Q: The target is a Fur family ferric uptake regulator from Negativicutes.

Target sequence: MNTSELREKLDGRYKLTRQRELIFHILNNYASHHLSAKDIYEIVHEQYPEIGLPTVYRTLELFSTLAVVQKLNMGDGCQRYVLYSLHHHHLICTACGKVIEIKGSLADTLDTAMNAMTDFSSLDFRLYIYGYCKDCQSKRNHSSLPRSPDQNTTSRSNVV

Starting minibinder: PPPRRRRRYENTVSAEFGDDDEEEEEEARRRLRLFLEGFGELGDDASAFIDAIIEILRRHKLPGSPVQIKLEIELFRN

In silico complex, binder last:
């Protein structure tokens, strides 16, 4: 999720204050982690000592209400927070592992069509398409080219 | 606490999407429709969503190889 998407979630009901933006950036920078409110406070406090723990809690509660973050109960009695995923549509090459994000009018059309099929006005869905990308299809078609064989060590067809 | 409904649907469909063969495309569309019907109360007109998926496959030149399509849906009430 980027700052523009955060502004959309706040959309005229809430201001993007400096404290809110800072906490959002911390969550974004640590997206692979499951941070508690105290973890976030300690990171914030290092740079901005004037921001207290109550401000962090209030911001995380607002973000949870607006579907900016998702609360996780990890079984240790401590709530953790992760950014709510907004990028849901990927093409994945099964040969090389390349991931292509589906963007623009096609993504908008997917979202519009999904909304039309359900009673809900707000959707979070993930589309994954697995296949061979254009480059990998081309490589399969031209496997015997002289330049490719010249690179025996790189193309080593050893049983690995 | 407000009645916040979270419905999670997950399904996977395999589809072969060949060249410009009209019959292969129609079979892929039929498989996609059956797959989408598995998500509960969908309207009869899923064609726009299916059209978008087919256009994505064409734009990225995935014809001629089997594709797997995984769709995960989480629905929230505001």
């Amino acid at each position: 999720m980027n700052t523009s998407e955060l502004r959309e979630k706040l959309d005229g009901r809430y201001k993007l204050t400096r404290q809110r933006e800072l906490i959002f950036h911390i969550l974004n920078n640590y997206a692979s982690h499951h941070l508690s409110a105290k973890d976030i406070y300690e990171i914030v406090h290092e740079q901005y000592p004037e921001i207290g723990l109550p401000t962090v809690y209030r911001t995380l509660e607002l973000f949870s209400t607006l579907a900016v973050v998702q609360k996780l109960n990890m079984g240790d009695g401590c709530q953790r927070y992760v950014l709510y995923s907004l990028h849901h549509h990927h093409l994945i090459c099964t040969a090389c592992g390349k991931v292509i994000e589906i963007k623009g009018s096609l993504a908008d059309t997917l979202d519009t069509a999904m909304n039309a099929m359900t009673d809900f006005s707000s959707l979070d869905f993930r589309l994954y398409i697995y296949g061979y990308c254009k480059d990998c299809q081309s490589k399969r078609n031209h496997s015997s080219l002289p330049r490719s064989p010249d690179q025996n060590t790189t193309s080593r067809s050893n049983v690995v | 606490p407000p009645p916040r409904r979270r419905r999670r649907y997950e399904n996977t469909v395999s589809a072969e999407f060949g060249d410009d063969d009209e019959e292969e495309e129609e079979e892929a569309r039929r498989r996609l429709r059956l797959f989408l019907e598995g998500f509960g109360e969908l309207g009869d007109d899923a064609s726009a969503f299916i059209d978008a998926i087919i256009e994505i496959l064409r734009r990225h030149k995935l014809p001629g190889s089997p594709v797997q399509i995984k769709l995960e849906i989480e629905l929230f009430r505001n």

A: All structures and binding effects here are computational predictions, with no experimental measurements behind them.

Q: What does the binder substitution Glu74Asp do?

A: The modelled interface improves, and this variant becomes the parent sequence. Glu74, on the binder's second strand, forms a backbone hydrogen bond with target Asp124 but brings two negative charges together. The shorter aspartate keeps that bond and gains a salt bridge with target Arg126, which probably explains the benefit.

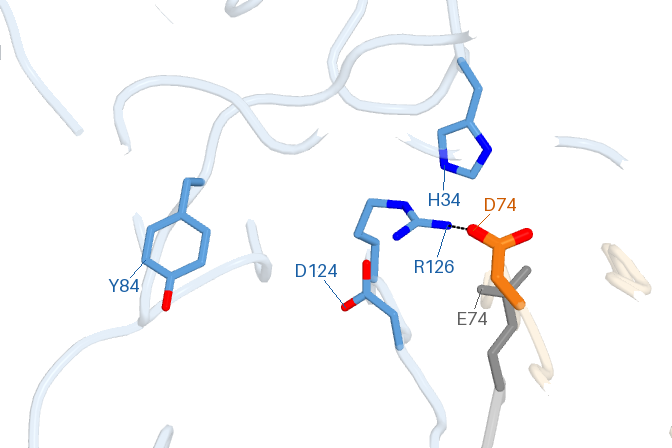
Glu74Asp is shown with the old side chain gray, the new one orange, and target His34, Tyr84, Asp124 and Arg126 blue. Only one of the repeated predictions is pictured each time, with dashes for its possible hydrogen bonds; some don't hold up in repeat predictions, and the text doesn't count them.

Q: What about Leu57Asn, in the binder's second helix?

A: It comes out behind in the prediction, so leucine stays. Leu57 rests against target Ile129, whereas asparagine finds no lasting partner and the binder shifts. A polar amide seems a poor match for this hydrophobic spot.

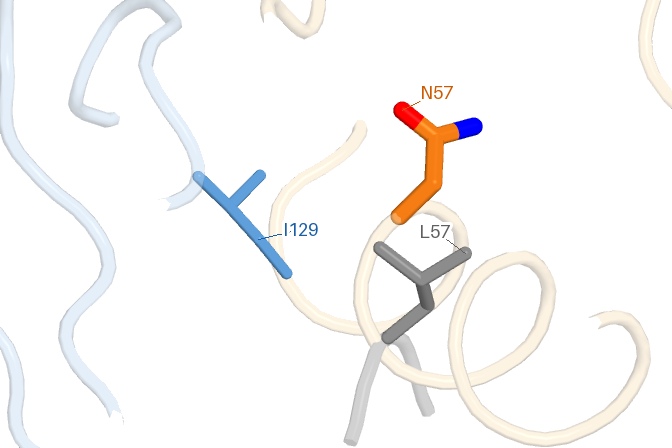
Leu57Asn is shown beside target Ile129.

Q: And Phe49Leu with Ile53Lys, in the same helix?

A: That variant is far less likely to bind, by the model, and is dropped. Phe49 nestles among target Leu110, Ala113, Met114, Met117 and Phe125, while binder Ile53 meets target Leu127. The variant cannot be placed reliably, so its contacts are unknown. Shrinking one side chain or charging the other could each disrupt this nonpolar patch.

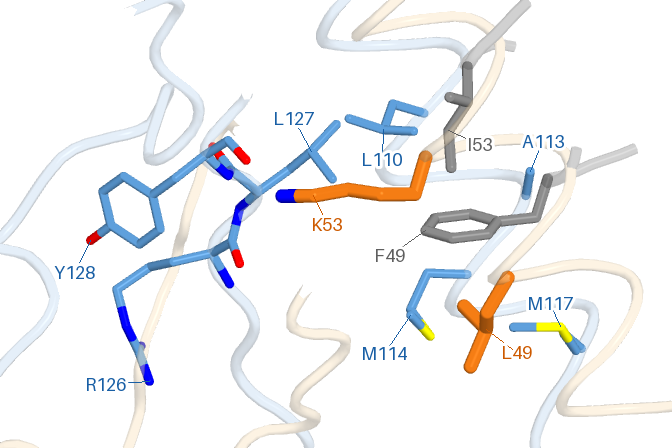
Phe49Leu and Ile53Lys are overlaid on the parent's pose, near target Leu110, Met114, Met117 and Leu127.

Q: How do His60Tyr and Ser65Gln fare?

A: They come out ahead in the prediction, and both are kept. His60, in the second helix, touches target Leu91, and the larger tyrosine also reaches Ile100 and Leu106. In the following loop, Ser65 hydrogen-bonds to target Gln137, while glutamine lies against target Tyr132 and bonds to its backbone. Either the wider hydrophobic coverage or the new loop contact could be responsible.

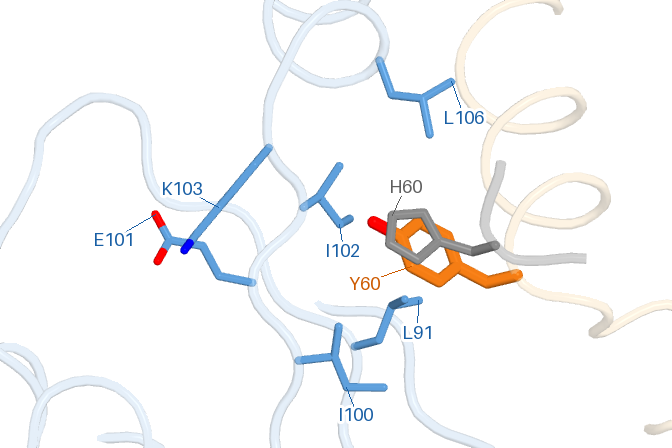
His60Tyr appears with target Leu91, Ile100, Ile102 and Leu106.

Q: What happens with Glu16Leu, Phe35Leu and Lys70Arg?

A: The prediction is essentially unchanged, and the parent sequence stands. Binder positions 16, in a loop, and 35, in the first helix, have no stable target contact before or after. On the second strand, arginine reproduces lysine's packing and backbone hydrogen bond with target Tyr128.

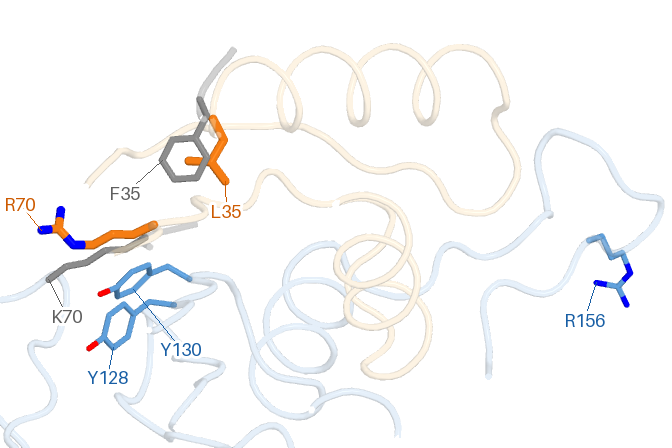
Lys70Arg and Phe35Leu are shown with target Tyr128, Tyr130 and Arg156.

Q: What about Arg4Gly, Val67Gln and Asp74Asn?

A: The modelled interface deteriorates, and none is kept. Binder loop position 4 loses a faint contact with target Ser122, and strand position 67 only grazes the area around target Tyr130 either way. Asn74 retains the backbone bond to target Asp124 but, being neutral, loses the salt bridge to Arg126. That fits a useful role for the charge, though three substitutions and a shifted pose leave the cause open.

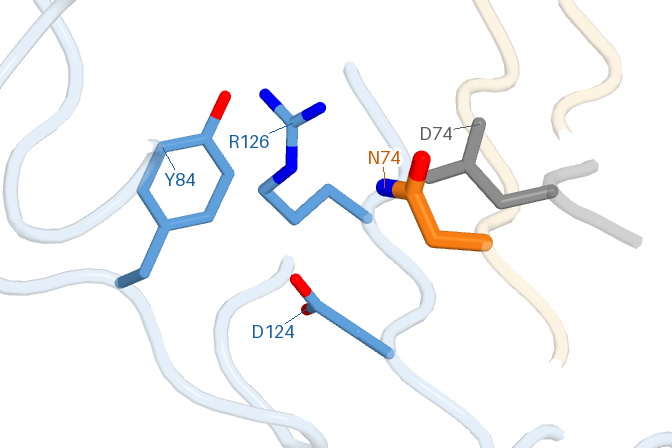
Asp74Asn is drawn with target Tyr84, Asp124 and Arg126.

Q: And Asp44Arg, Arg59Phe and Gln68Thr together?

A: This variant is more likely to bind, by the model, and becomes the parent sequence. Loop residue Asp44 has no regular partner, whereas arginine forms a salt bridge with target Asp119. In the second helix, Phe59 meets target Leu106 as arginine does, but a nonpolar ring may suit leucine better. Thr68 preserves the packing and backbone bond with target Tyr130, and its branched side chain generally favors strands. The individual contributions are not separated here.

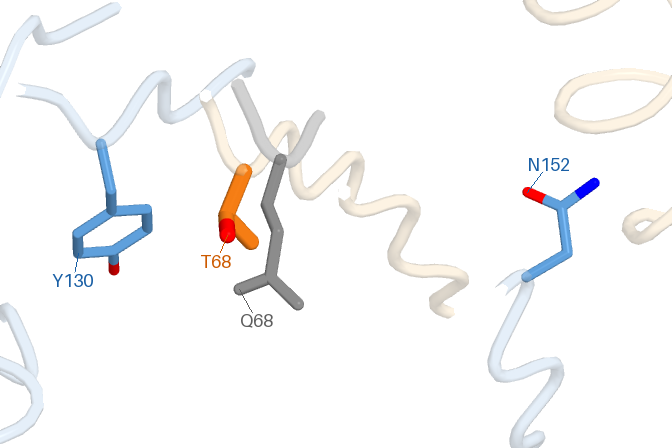
Gln68Thr appears beside target Tyr130 and Asn152.

Q: What comes of Arg31His, Ala46Val and Leu75Ser?

A: They fall far behind in the prediction and are discarded. Leu75, on the second strand, sits against target Phe120 and Leu123, while serine only skims target residues 122 to 124. The pose moves, and binder Phe76 loses its backbone bond to target Ser122. In the second helix, position 46 trades target Met117 for Met114, while binder position 31 stays unengaged. Lost hydrophobic anchoring at 75 is a plausible cause, but the bulkier valine may contribute.

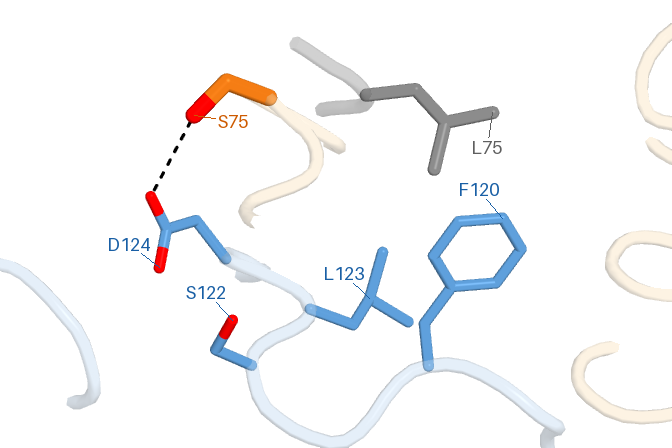
Leu75Ser is shown with target Phe120, Ser122, Leu123 and Asp124.

Q: How about Glu41Gln with Arg44Asn?

A: The variant is about as likely to bind, by the model, so the parent sequence is retained. Binder loop position 41 has no persistent contact in either form. Asn44 gives up the salt bridge to target Asp119, which suggests that this bridge adds little.

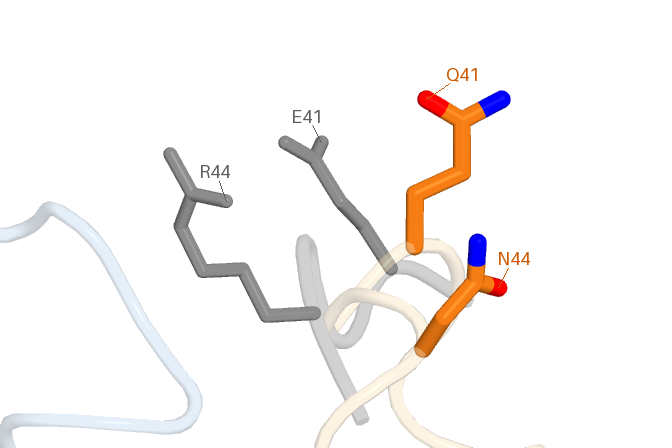
Arg44Asn and Glu41Gln are shown with the parent overlaid on the new pose and no target residue near enough to draw.

Q: What does Ile56Tyr do?

A: The modelled interface deteriorates sharply, so isoleucine stays. From the second helix, Ile56 fits against target Ile102, Leu106 and Leu110. Tyrosine touches these and Leu127 too, but the binder shifts and its Ala52 leaves target Thr109. The site probably lacks room for a large ring with a polar hydroxyl, so touching more residues need not mean fitting better.

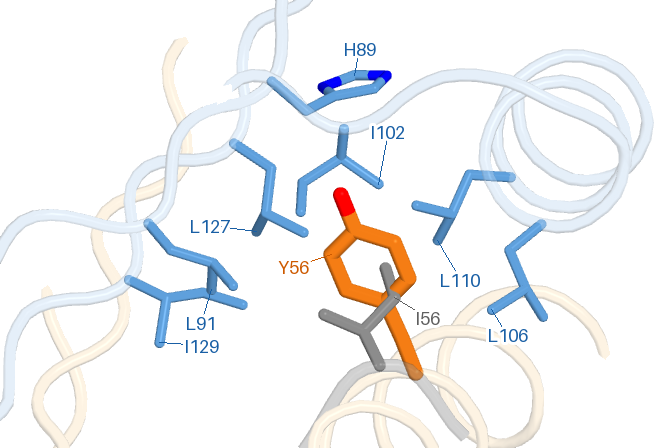
Ile56Tyr is drawn among target Ile102, Leu106, Leu110 and Leu127.

Q: And Arg6Met with Ile73Tyr?

A: By the model, this variant is less likely to bind, and it is set aside. Position 6, on the first strand, loses marginal contacts with target Ala67 and Val159. On the second strand, Ile73 contacts target Met114, whereas tyrosine meets Leu123 and Phe125 in an altered pose. Excess bulk may again be the trouble, although it is not tested alone.

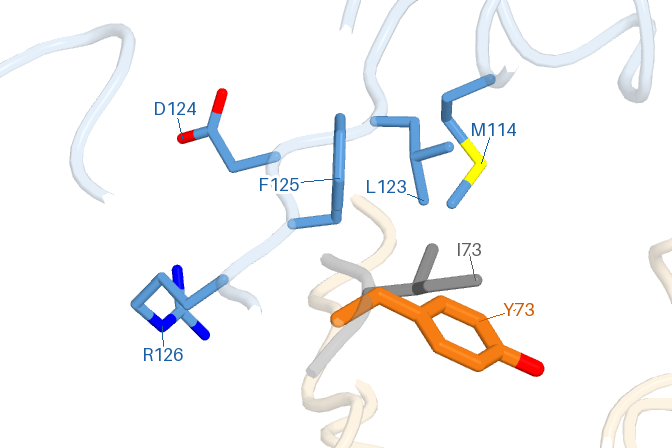
Ile73Tyr appears with target Met114, Leu123 and Phe125.

Q: What is the effect of Arg31Met?

A: It comes out level in the prediction and is not adopted. Neither side chain at this first-helix position holds a contact with the target, which is consistent with the lack of effect.

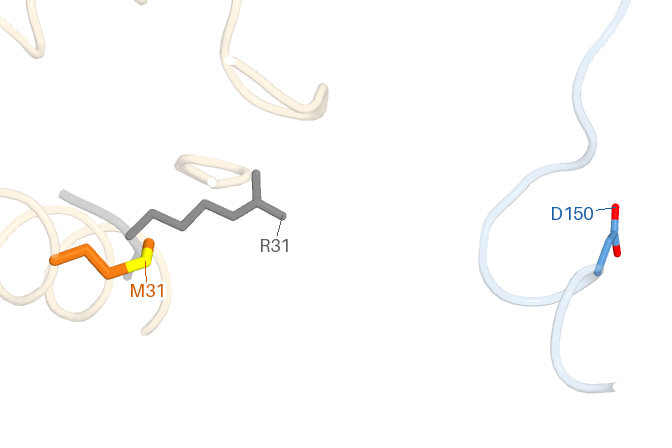
Arg31Met is shown with target Asp150.

Q: How does Leu62Ile fare?

A: The prediction puts it behind, and leucine remains. Leu62, in the loop after the second helix, brushes target Leu91, Ile129, Tyr132 and Gln137, while isoleucine brushes only Leu91 and Ile129. Elsewhere, binder Ala46 loses target Met117, and binder Gln65 gains packing against target Tyr132. These small changes do not clearly explain the result.

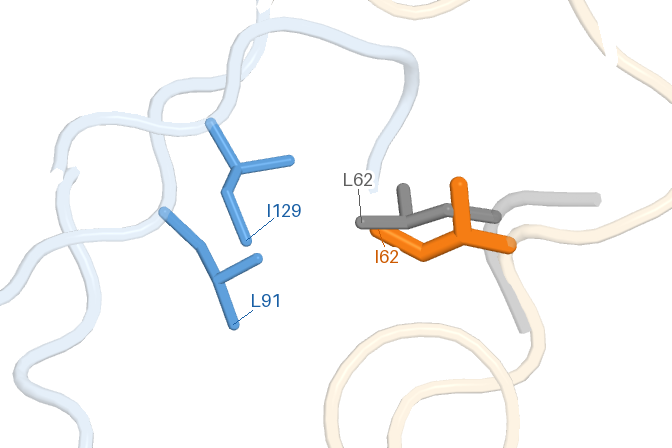
Leu62Ile is shown near target Leu91 and Ile129, with the parent overlaid on the new pose.

Q: What about Asn11Ala, Arg31Ala and Glu55Arg?

A: Together they make the modelled interface deteriorate, so the parent sequence stands. Ala11 loses the first strand's contact with target Thr154, and binder position 31 still has no partner. In the second helix, Arg55 leans on target Leu106 just as glutamate does. The lost contact or the reversed charge might matter, but the contacts do not settle which.

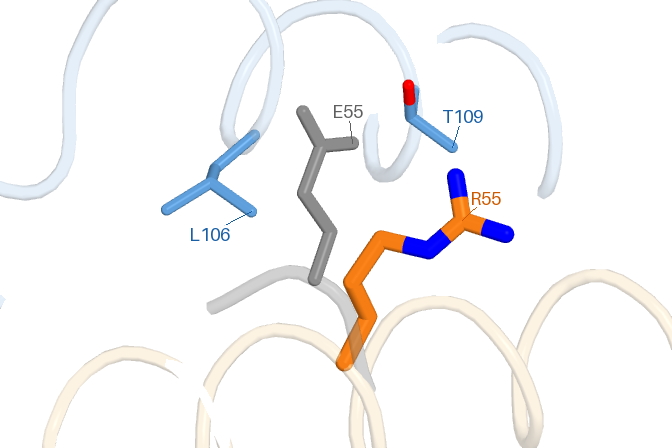
Glu55Arg is drawn beside target Leu106 and Thr109.

Q: And Leu42Ala, Asp45Glu and Ile69Met?

A: This variant comes out far behind in the prediction and is dropped. In the parent sequence, loop residues Leu42 and Asp45 lightly touch the target around Met117, and strand residue Ile69 grazes target Leu127, Tyr128 and Ile129. No dependable arrangement emerges for the variant. Such light contacts do not explain so large a loss; perhaps these residues support the binder's own fold.

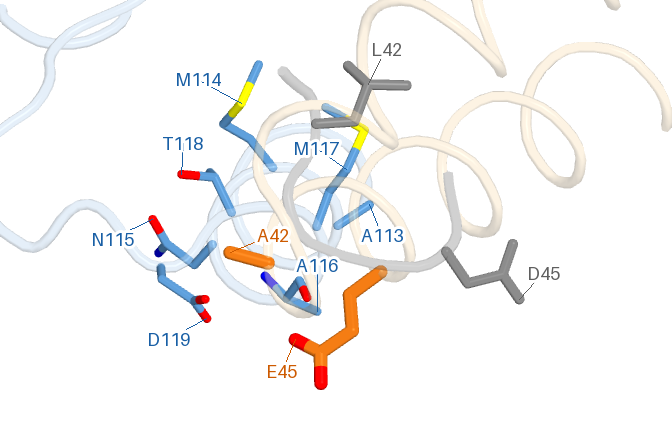
Leu42Ala and Asp45Glu are overlaid on the parent's pose, near target Met117, Thr118 and Asp119.

Q: What do Gln65Ser and Thr68Gln, which restore starting residues, do?

A: They leave the binder less likely to bind, by the model, so Gln65 and Thr68 stay. Serine hydrogen-bonds to target Arg140 in place of the Tyr132 backbone, and the pose shifts. Gln68 keeps threonine's contacts with target Tyr130. At least one of the two earlier substitutions therefore seems useful.

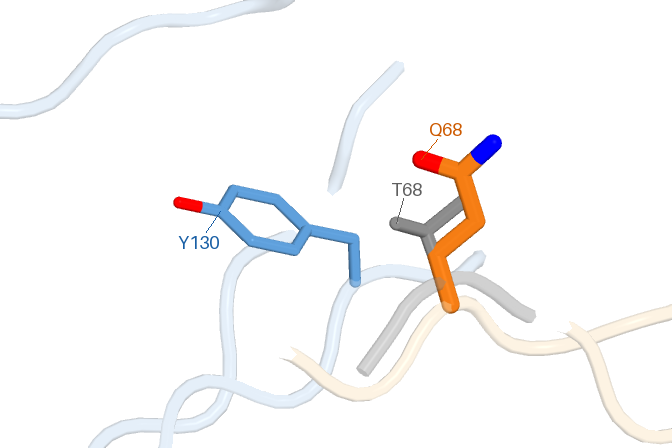
Thr68Gln appears beside target Tyr130.

Q: What about Lys70Arg on its own?

A: The modelled interface holds steady, and lysine is retained. Both long, positive side chains lie along target Tyr128 and leave the backbone bond intact, so they appear interchangeable.

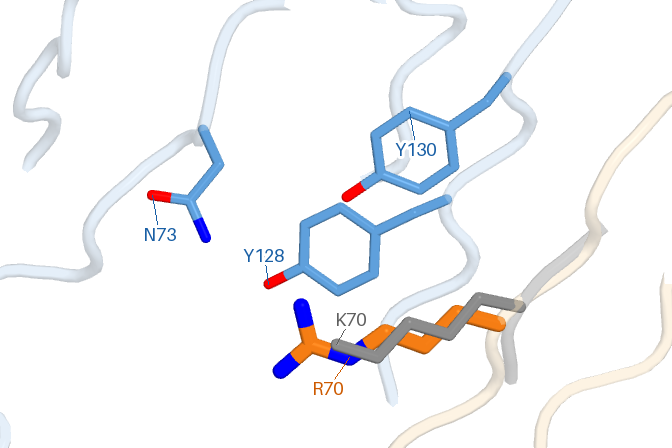
Lys70Arg is shown with target Asn73, Tyr128 and Tyr130.

Q: And Tyr60Arg with Ile69His?

A: By the model, binding becomes far less likely, and neither is kept. Tyr60 covers target Leu91, Ile100 and Ile102, while binder Ile69 sits at the fringe of target residues 127 to 129. The variant has no trustworthy pose to compare. Both substitutions bring more polar side chains to largely hydrophobic surroundings, so either could be responsible.

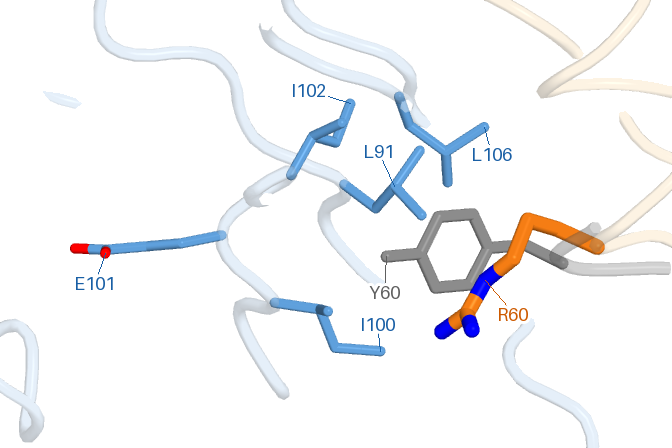
Tyr60Arg is overlaid on the parent's pose, near target Leu91, Ile100, Ile102 and Leu106.

Q: Which design is best overall?

A: It is the one carrying Asp44Arg, Arg59Phe, His60Tyr, Ser65Gln, Gln68Thr and Glu74Asp. It comes out far ahead of the start in the prediction, with a confidently modelled interface.

Final sequence: PPPRRRRRYENTVSAEFGDDDEEEEEEARRRLRLFLEGFGELGRDASAFIDAIIEILRFYKLPGQPVTIKLEIDLFRN

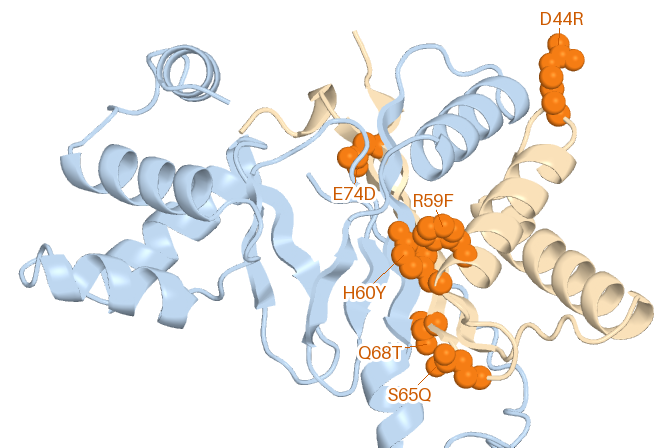
The final complex shows the target in pale blue, the binder in pale orange, and side chains that differ from the start as orange spheres.

Q: What does this target want from a binder?

A: The predictions favor a paired strand alongside a hydrophobic helix face. Binder positions 68, 70, 72, 74 and 76 form backbone bonds with target Tyr130, Tyr128, Arg126, Asp124 and Ser122, respectively. Along that strand, lysine or arginine serves at 70, and the favored design has aliphatic side chains at 69, 71, 73 and 75. Aspartate is preferred to glutamate at 74, where it joins Glu72 in pairing with target Arg126, despite lying near the target's negative Asp124.

On the binder's helix, the predictions favor aromatic Phe49 against the target patch around Met114, aliphatic Ile56 and Leu57 against target Leu106 and Ile129, and aromatic Tyr60 over target Leu91 and Ile100. They also favor keeping binder Leu62 and the pair Gln65 and Thr68, while positions 31, 41 and 44 look tolerant.

The clearest things to avoid are a bulky tyrosine at 56, a polar asparagine at 57 and isoleucine at 62. With less certainty, because the substitutions come in groups, the predictions also disfavor shrinking 49, enlarging 73, neutralizing 74, placing positive charge at 53 or 60, and replacing Ile69 or Leu75.